Side-chain substitutions in a minibinder against a bacterial DUF4325 protein

An arginine projected from a helix of the target, a bacterial DUF4325 domain-containing protein, offering both a positive charge and a long flank to pack against. Around it lay a second arginine, several loops, and helices bearing prolines, serines and glutamates. An 89-residue minibinder was varied against this site. All structures and binding effects were computed rather than measured, and may be mistaken.

Target sequence: MKVELKKFGEILTSRPSGREAGLTIKAYFKPKPGDRIELDFTGVLAMGPSWLDEVLTALRSEYGKERVICLPSENASVSESLGIIEQQPGQQS

Starting binder: MKYGIDGIIEIDKKYGEIFFFYATSKEIKLTEFFLKDISEEEIIKKAKKVLEKSNEVILVFTDENDNVEKLEIKEEKGLEKEIKRLLKQ

Computed backbone of the complex, before any changes:
């Protein structure tokens, strides 16, 4: 299951916006047991660690860390945000 | 590596955190602090560095009630003014 994050905007910042995105993903996509949730960063111009943290926390707490996959991105803010989050306990992959 | 937006500063008053991001052809950097651990003068100093490296900054501010303000800033004087205004909220 692929989730195109640019549907939430091209500039993905702030925790309130991240919380809304996490709720939308859970309510709309409804992954089946065993499905992998693949986050697609294509088309995202900027992303902050706070937005990403809210989304990953919501999805990983609901579906388990191993089922939430961040697809490769060449965007610098995405890569740096992932790096900061992966250093936090509970978000490491 | 693709660059979309080259400079971001986000301040979240509710979580008490701030981060500084810039990307150039040679250097990519993101740092994060708790607001209690950094002075306004140091915030402004680091913000000016982001602008210097990126030529334009997206300044994002979230207040204690989850209200979000986003500003696009190209000038150092404007950046300092808006940061001072936002931190007084």
């Amino acid at each position: 299951m692929k989730v195109e994050l640019k549907k939430f905007g091209e500039i993905l910042t702030s925790r309130p916006s991240g919380r809304e995105a996490g709720l939308t993903i859970k309510a709309y996509f409804k992954p089946k047991p065993g499905d992998r949730i693949e986050l697609d960063f294509t088309g995202v111009l900027a992303m902050g660690p706070s937005w990403l943290d809210e989304v990953l926390t919501a999805l990983r707490s609901e579906y388990g860390k191993e089922r939430v996959i961040c697809l490769p991105s060449e965007n610098a803010s995405v890569s740096e945000s992932l790096g900061i989050i992966e250093q936090q306990p509970g978000q490491q992959s | 590596m693709k660059y979309g937006i080259d400079g971001i500063i986000e301040i979240d008053k509710k979580y008490g955190e701030i981060f500084f991001f810039y990307a150039t052809s040679k250097e990519i950097k993101l740092t994060e602090f708790f607001l209690k651990d950094i002075s306004e003068e140091e915030i402004i100093k680091k913000a000016k560095k982001v602008l210097e490296k990126s030529n334009e900054v997206i300044l994002v501010f979230t207040d204690e009630n989850d209200n979000v303000e986003k500003l696009e800033i190209k000038e150092e004087k404007g950046l300092e003014k808006e940061i001072k205004r936002l931190l007084k909220q």

In the starting model, that arginine, target Arg15, met binder Tyr15 and Glu17. The binder's first strand reached target Ser14 and Ser50, its second and third covered target Pro49 and the helix from Ala76 to Ile84, and its fourth and fifth lay along target Ile11 to Arg19. Each round altered the template, meaning the best design so far.

Round 1. Binder Leu30 was changed to Phe. With this substitution, the binder was predicted to hold the target more loosely. Leucine, on the third strand, had rested against target Pro49, Glu80 and Ile84, whereas phenylalanine lost the contact with Glu80. The rigid ring probably fitted this surface less well than the branched chain, and Leu30 was retained.

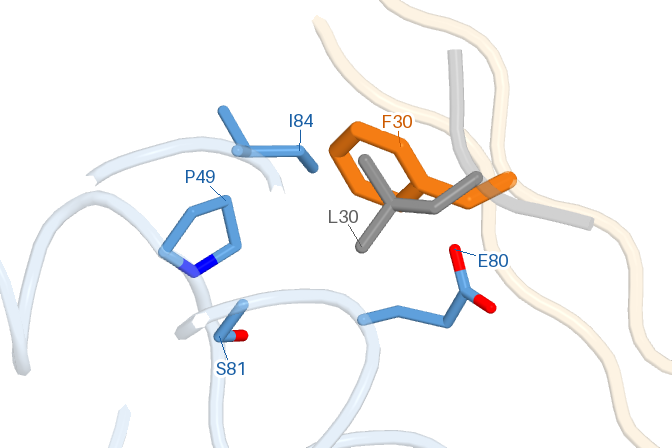
Binder Leu30 to Phe, with the old side chain in gray, the new one in orange, and target Pro49, Glu80, Ser81 and Ile84 in blue. The close-ups each come from a single predicted structure, whose polar contacts are dashed; only those that persist from model to model count as bonds in the text.

Round 2. Binder Ile5 to Val, Glu10 to Ser and Phe19 to Thr were made together. In the model, the variant seemed to bind far less strongly than the template. Ile5 had lain against target Leu45 and Ala46, Glu10 had hydrogen-bonded to target Ser14 and Ser50, and Phe19 had covered target Gly48 and Pro49. With all three shortened, the binder could not be placed reliably, and no single substitution could be blamed.

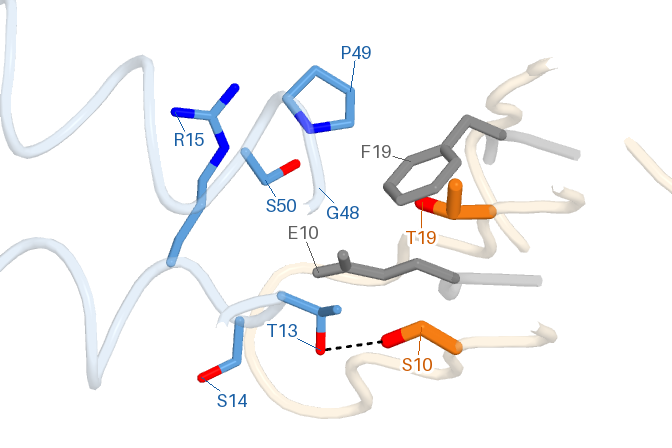
Binder Glu10 to Ser and Phe19 to Thr, near target Ser14, Gly48, Pro49 and Ser50.

Round 3. Binder Glu32 to Lys was compared with the template, and the computed outcome was positive for binding. The third-strand glutamate had only grazed target Ile84, while lysine formed a hydrogen bond to target Gln88. Its reach and hydrogen-donating tip plausibly outweighed a contact lost between binder Phe19 and target Gly48. Lys32 was carried forward.

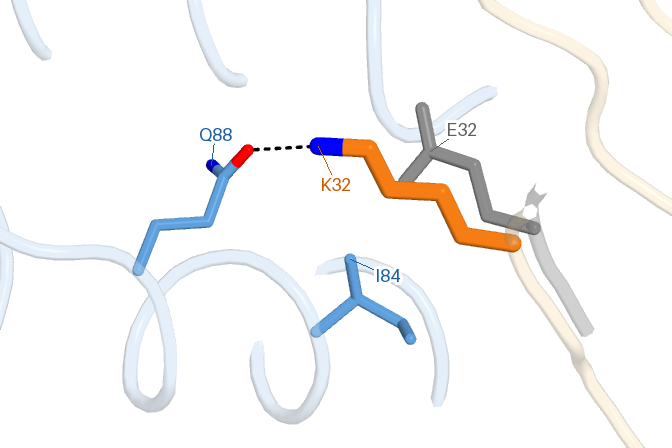
Binder Glu32 to Lys, beside target Ile84 and Gln88.

Round 4. Binder Phe19 to Tyr, Phe21 to Val and Lys32 to Arg were combined. Once they were in place, predicted binding was much looser. Tyr19 kept target Pro49 but lost Ile84, Val21 gave up the ring's packing against target Ala76, Ser77 and Glu80, and Arg32 did not maintain the bond to target Gln88. Binder Ile5 also lost target Ala46, and binder Tyr15 its bond to target Glu54. The damage could not be apportioned, and the template stood.

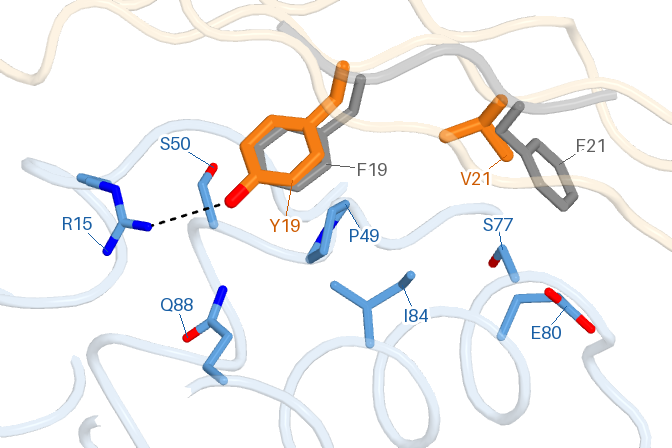
Binder Phe19 to Tyr and Phe21 to Val, facing target Pro49, Ser77, Glu80 and Ile84.

Round 5. The binder's first strand received Ile8 to Trp, Glu10 to Ser and Asp12 to Tyr. This variant appeared to bind far less strongly in the prediction. Ile8 and Asp12 had made only glancing contact, whereas Glu10 had lain against target Gly48 and bonded to Ser50. No dependable complex emerged, so added bulk and the missing glutamate both remained possible causes.

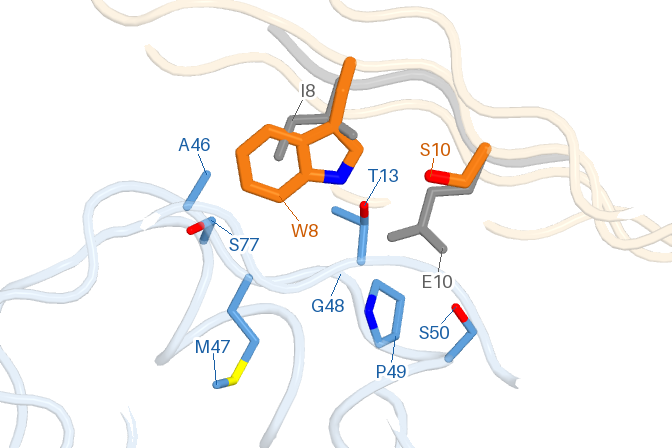
Binder Glu10 to Ser and Ile8 to Trp, laid onto the earlier design's pose near target Ala46, Met47, Gly48 and Ser50.

Round 6. For binder Glu17 to Lys, the computed outcome was strongly negative for binding. The second-strand glutamate had formed a salt bridge with target Arg15, and the variant found no convincing position on the target. Reversing the charge presumably turned attraction into repulsion. Glu17 stayed.

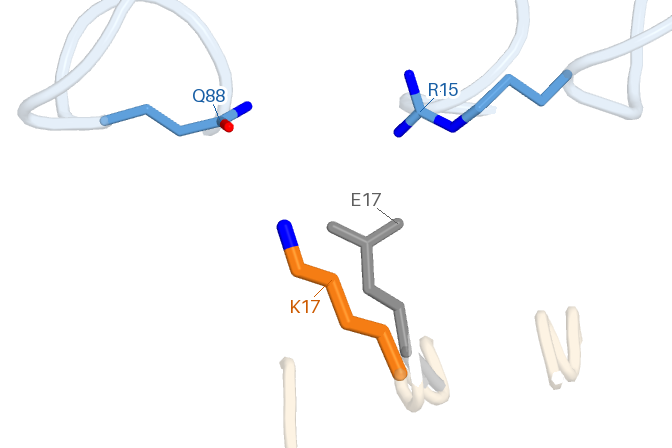
Binder Glu17 to Lys, with target Arg15 and Gln88.

Round 7. Binder Lys32 was changed to Ala, after which the binder was expected to bind more loosely. Alanine touched target Ile84 but could not hydrogen-bond to Gln88. Binder Phe21, Ile28 and Ile58 also lost contacts with target Ala76, Glu80 and Ile11, respectively. The result supported a role for the lysine's long polar side chain, which was kept.

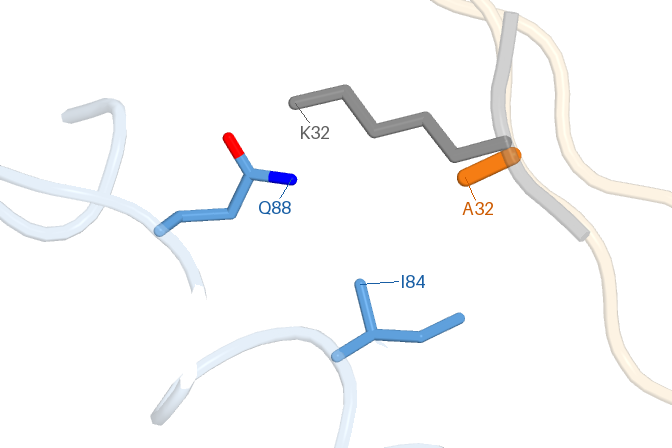
Binder Lys32 to Ala, beside target Ile84 and Gln88.

Round 8. Binder Tyr15 to Arg gave a variant that seemed, as modelled, to bind less strongly than the template. The loop tyrosine had leaned on target Arg15 and hydrogen-bonded to target Glu54. The new arginine kept that packing and made a salt bridge with Glu54, but brought its charge close to target Arg15 and Arg19. Repulsion probably cost more than the bridge returned.

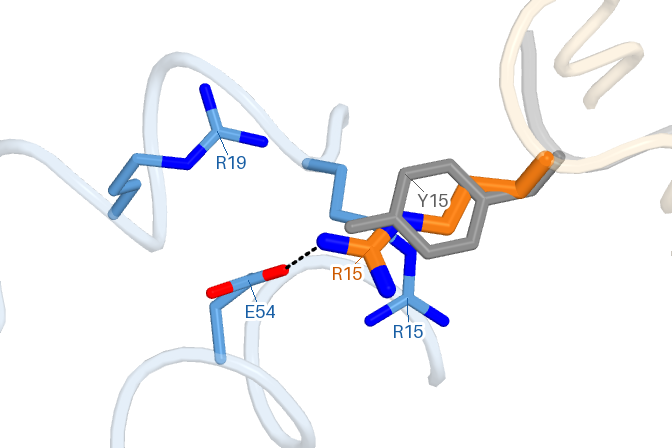
Binder Tyr15 to Arg, among target Arg15, Arg19 and Glu54.

Round 9. Binder Ile28 to Ser was set against the template, with a computed outcome strongly positive for binding. Isoleucine, on the third strand, had pressed against target Ala76 and Glu80, while serine made a hydrogen bond to Glu80. A small hydroxyl-bearing side chain was probably a better neighbour for the carboxylate than a bulky hydrocarbon. Ser28 joined the template.

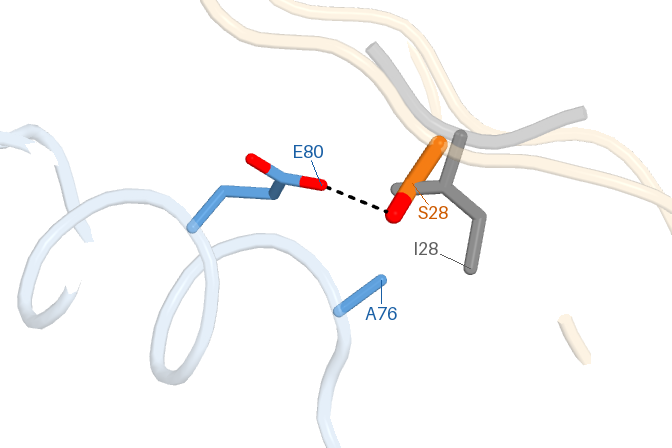
Binder Ile28 to Ser, next to target Ala76 and Glu80.

Round 10. Binder Glu10 to His, Leu30 to Thr and Thr31 to Gly were introduced together. With them, modelled binding became far looser. Glu10 had bonded to target Ser50, Leu30 had covered target Pro49, Glu80 and Ile84, and Thr31 had lacked a lasting contact. The variant's placement was uncertain, leaving lost bonding, reduced packing and a strand loosened by glycine as unresolved explanations.

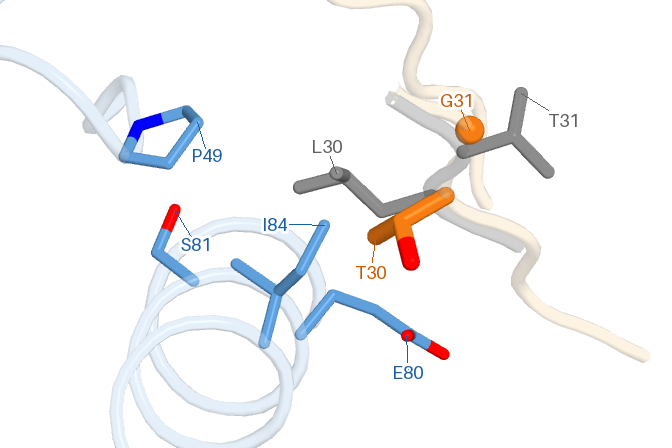
Binder Leu30 to Thr and Thr31 to Gly, laid onto the earlier design's pose by target Pro49, Glu80 and Ile84.

Round 11. Binder Ile8 to Arg appeared, by prediction, to bind far less strongly than the template. Isoleucine had merely brushed target Ala46, so lost contacts hardly explained why no reliable complex was obtained. A long, charged side chain may have been difficult to accommodate between the first strand and the target's loops.

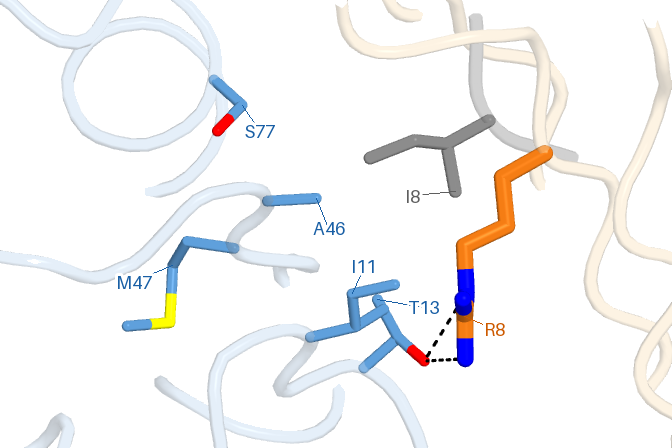
Binder Ile8 to Arg, near target Ile11, Thr13, Ala46 and Met47.

Round 12. For binder Lys70 to Gln, the computed outcome was flat for binding. Both side chains hydrogen-bonded from the fifth strand to target Thr13, suggesting that this contact did not need a charge. The template kept its lysine.

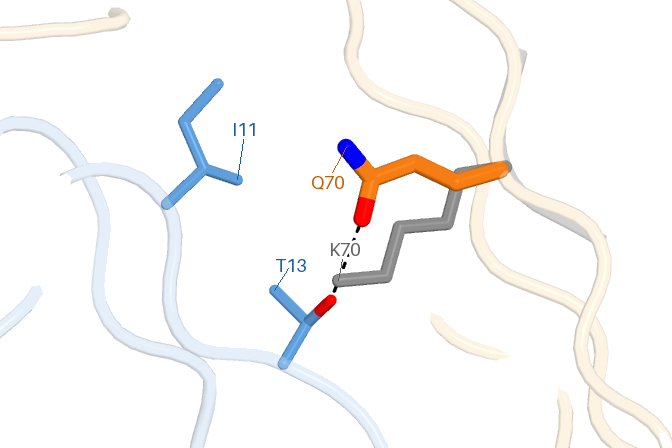
Binder Lys70 to Gln, beside target Ile11 and Thr13.

Round 13. When binder Met1 was changed to Asn, the binder was predicted to bind as before. Neither terminal residue made a persistent contact with the target, and the template was left unchanged.

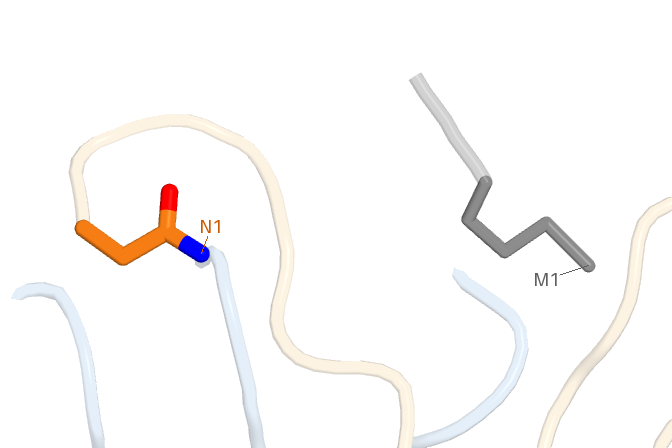
Binder Met1 to Asn, with the old binder laid onto the new pose and no target residue close enough to draw.

Round 14. Binder Glu10 to Gln, Thr62 to Leu and Asp66 to Arg were combined. The modelled variant seemed to bind much less strongly. Glu10 had bonded to target Ser50, Thr62 and Asp66 had rested on target Pro16, and Asp66 had formed a salt bridge with target Arg19. Removing acids and adding a base near the target's arginines was plausibly unfavorable, but the substitutions were not separated and no trustworthy arrangement was found.

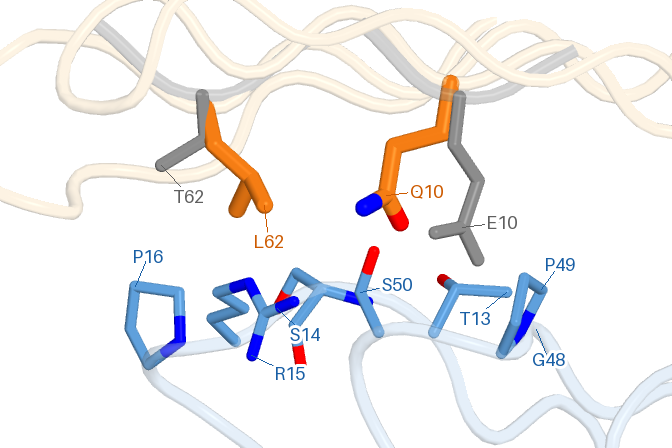
Binder Glu10 to Gln and Thr62 to Leu, laid onto the earlier design's pose near target Ser14, Arg15, Pro16 and Ser50.

Round 15. Binder Met1 to Asn, Ile8 to Leu and Lys70 to Gln were evaluated together, and the computed outcome was positive for binding. Where Ile8 had skimmed target Ala46, Leu8 settled against target Thr13. Gln70 preserved the bond to Thr13, Asn1 remained unengaged, and binder Tyr3 gained a backbone hydrogen bond to target Asn75. Since the other two substitutions had been neutral singly, leucine's shape was a plausible contributor, although it was not tested alone. All three were carried forward.

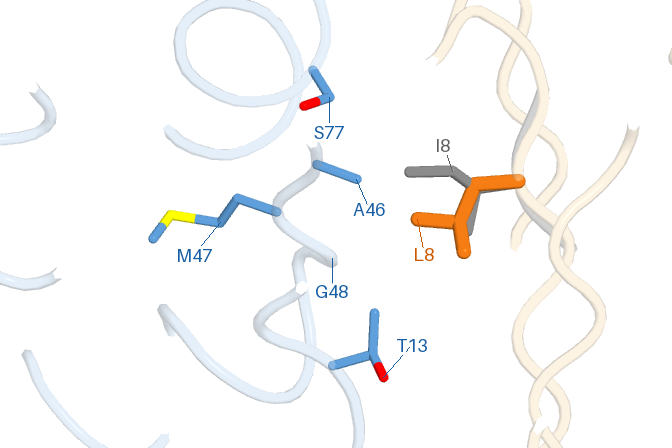
Binder Ile8 to Leu, among target Thr13, Ala46, Met47 and Gly48.

Round 16. With binder Ile5 changed to Tyr, the binder was expected to hold the target about as before. The loop kept its packing against target Leu45 and Ala46 and its backbone-to-backbone hydrogen bond with Leu45, which either residue could supply. The ring also reached target Ile11, without evident benefit, so Ile5 remained.

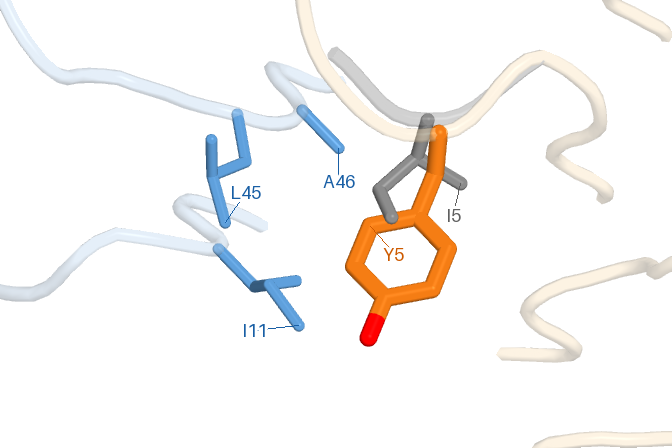
Binder Ile5 to Tyr, with target Ile11, Leu45 and Ala46.

Round 17. Binder Glu10 to Lys seemed in the calculation to bind far less strongly than the template. Glutamate had lain against target Gly48 and hydrogen-bonded to the backbone of target Ser14 and to both the backbone and side chain of Ser50. The lysine variant had no well-defined placement, probably because its tip could not accept hydrogen bonds and brought positive charge near target Arg15. This isolated a position previously changed only in combinations.

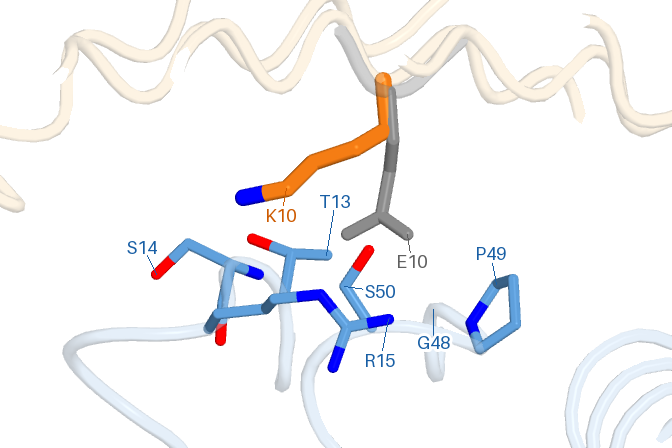
Binder Glu10 to Lys, laid onto the earlier design's pose near target Ser14, Arg15, Gly48 and Ser50.

Round 18. Binder Phe21 to Asn gave a computed outcome negative for binding. The second-strand ring had spanned target Ala76, Ser77 and Glu80, whereas asparagine scarcely reached Ser77 and Glu80. Binder Ile5 also lost its packing with target Leu45, and binder Glu10 its bond to the target Ser50 backbone. This part of the helix apparently preferred a broad nonpolar partner.

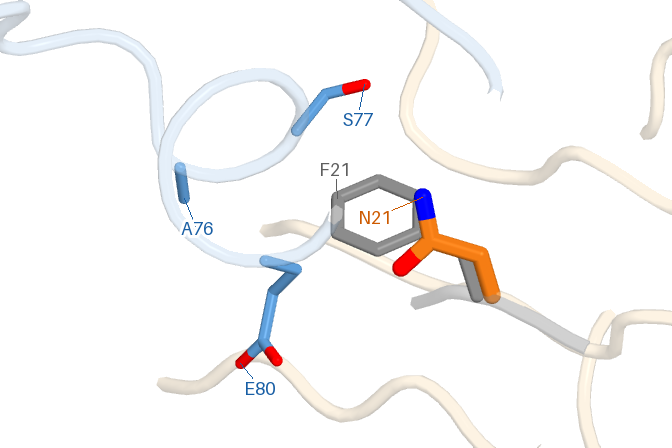
Binder Phe21 to Asn, facing target Ala76, Ser77 and Glu80.

Round 19. After binder Asp66 was changed to Phe, predicted binding stayed about the same. Aspartate had touched target Pro16 and formed a salt bridge with Arg19, while the ring lay against target Arg15, Pro16 and Arg19. Binder Tyr15 gained a bond to target Arg19, binder Val60 reached target Ser14, and binder Lys14 no longer sat close to the like charge of Arg19. These gains may have balanced the lost bridge, and Asp66 was retained.

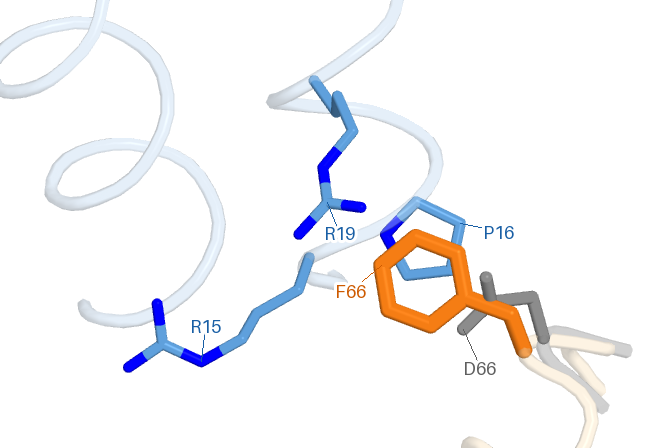
Binder Asp66 to Phe, against target Arg15, Pro16 and Arg19.

The best design overall came from round 15 and was predicted to bind far better than the start. It carried Met1 to Asn, Ile8 to Leu, Ile28 to Ser, Glu32 to Lys and Lys70 to Gln.

Final binder: NKYGIDGLIEIDKKYGEIFFFYATSKESKLTKFFLKDISEEEIIKKAKKVLEKSNEVILVFTDENDNVEQLEIKEEKGLEKEIKRLLKQ

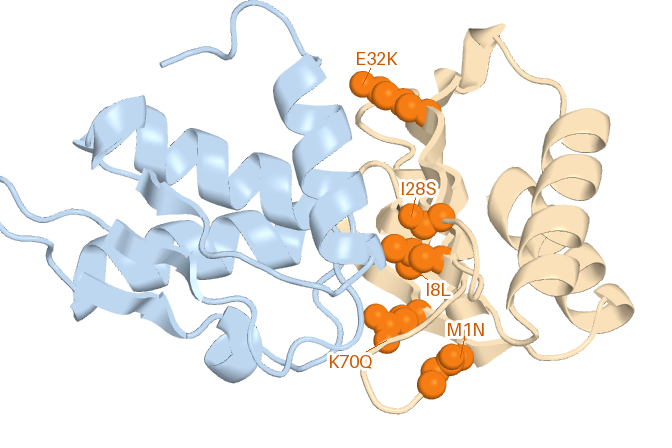
The whole final complex, with the target in pale blue, the binder in pale orange, and side chains that differ from the start as orange spheres.

The predictions favored acidic residues at binder positions 10 and 17, facing target Ser14, Ser50 and Arg15, with an uncharged tyrosine at 15 reaching target Glu54. Across target Pro49 and the Ala76 to Ile84 helix, they favored binder Phe21 and Leu30 for packing and a small hydrogen-bond donor at 28. Binder Phe19 also packed there but was never varied alone. Lysine was preferred at binder position 32, although its bond to target Gln88 was not among the final contacts, and a moderate aliphatic side chain suited position 8.

Binder positions 1, 5, 66 and 70 tolerated the alternatives tried. The predictions argued against positive charge at binder positions 8, 10, 15 and 17, a small side chain at 21, and a phenyl ring at 30.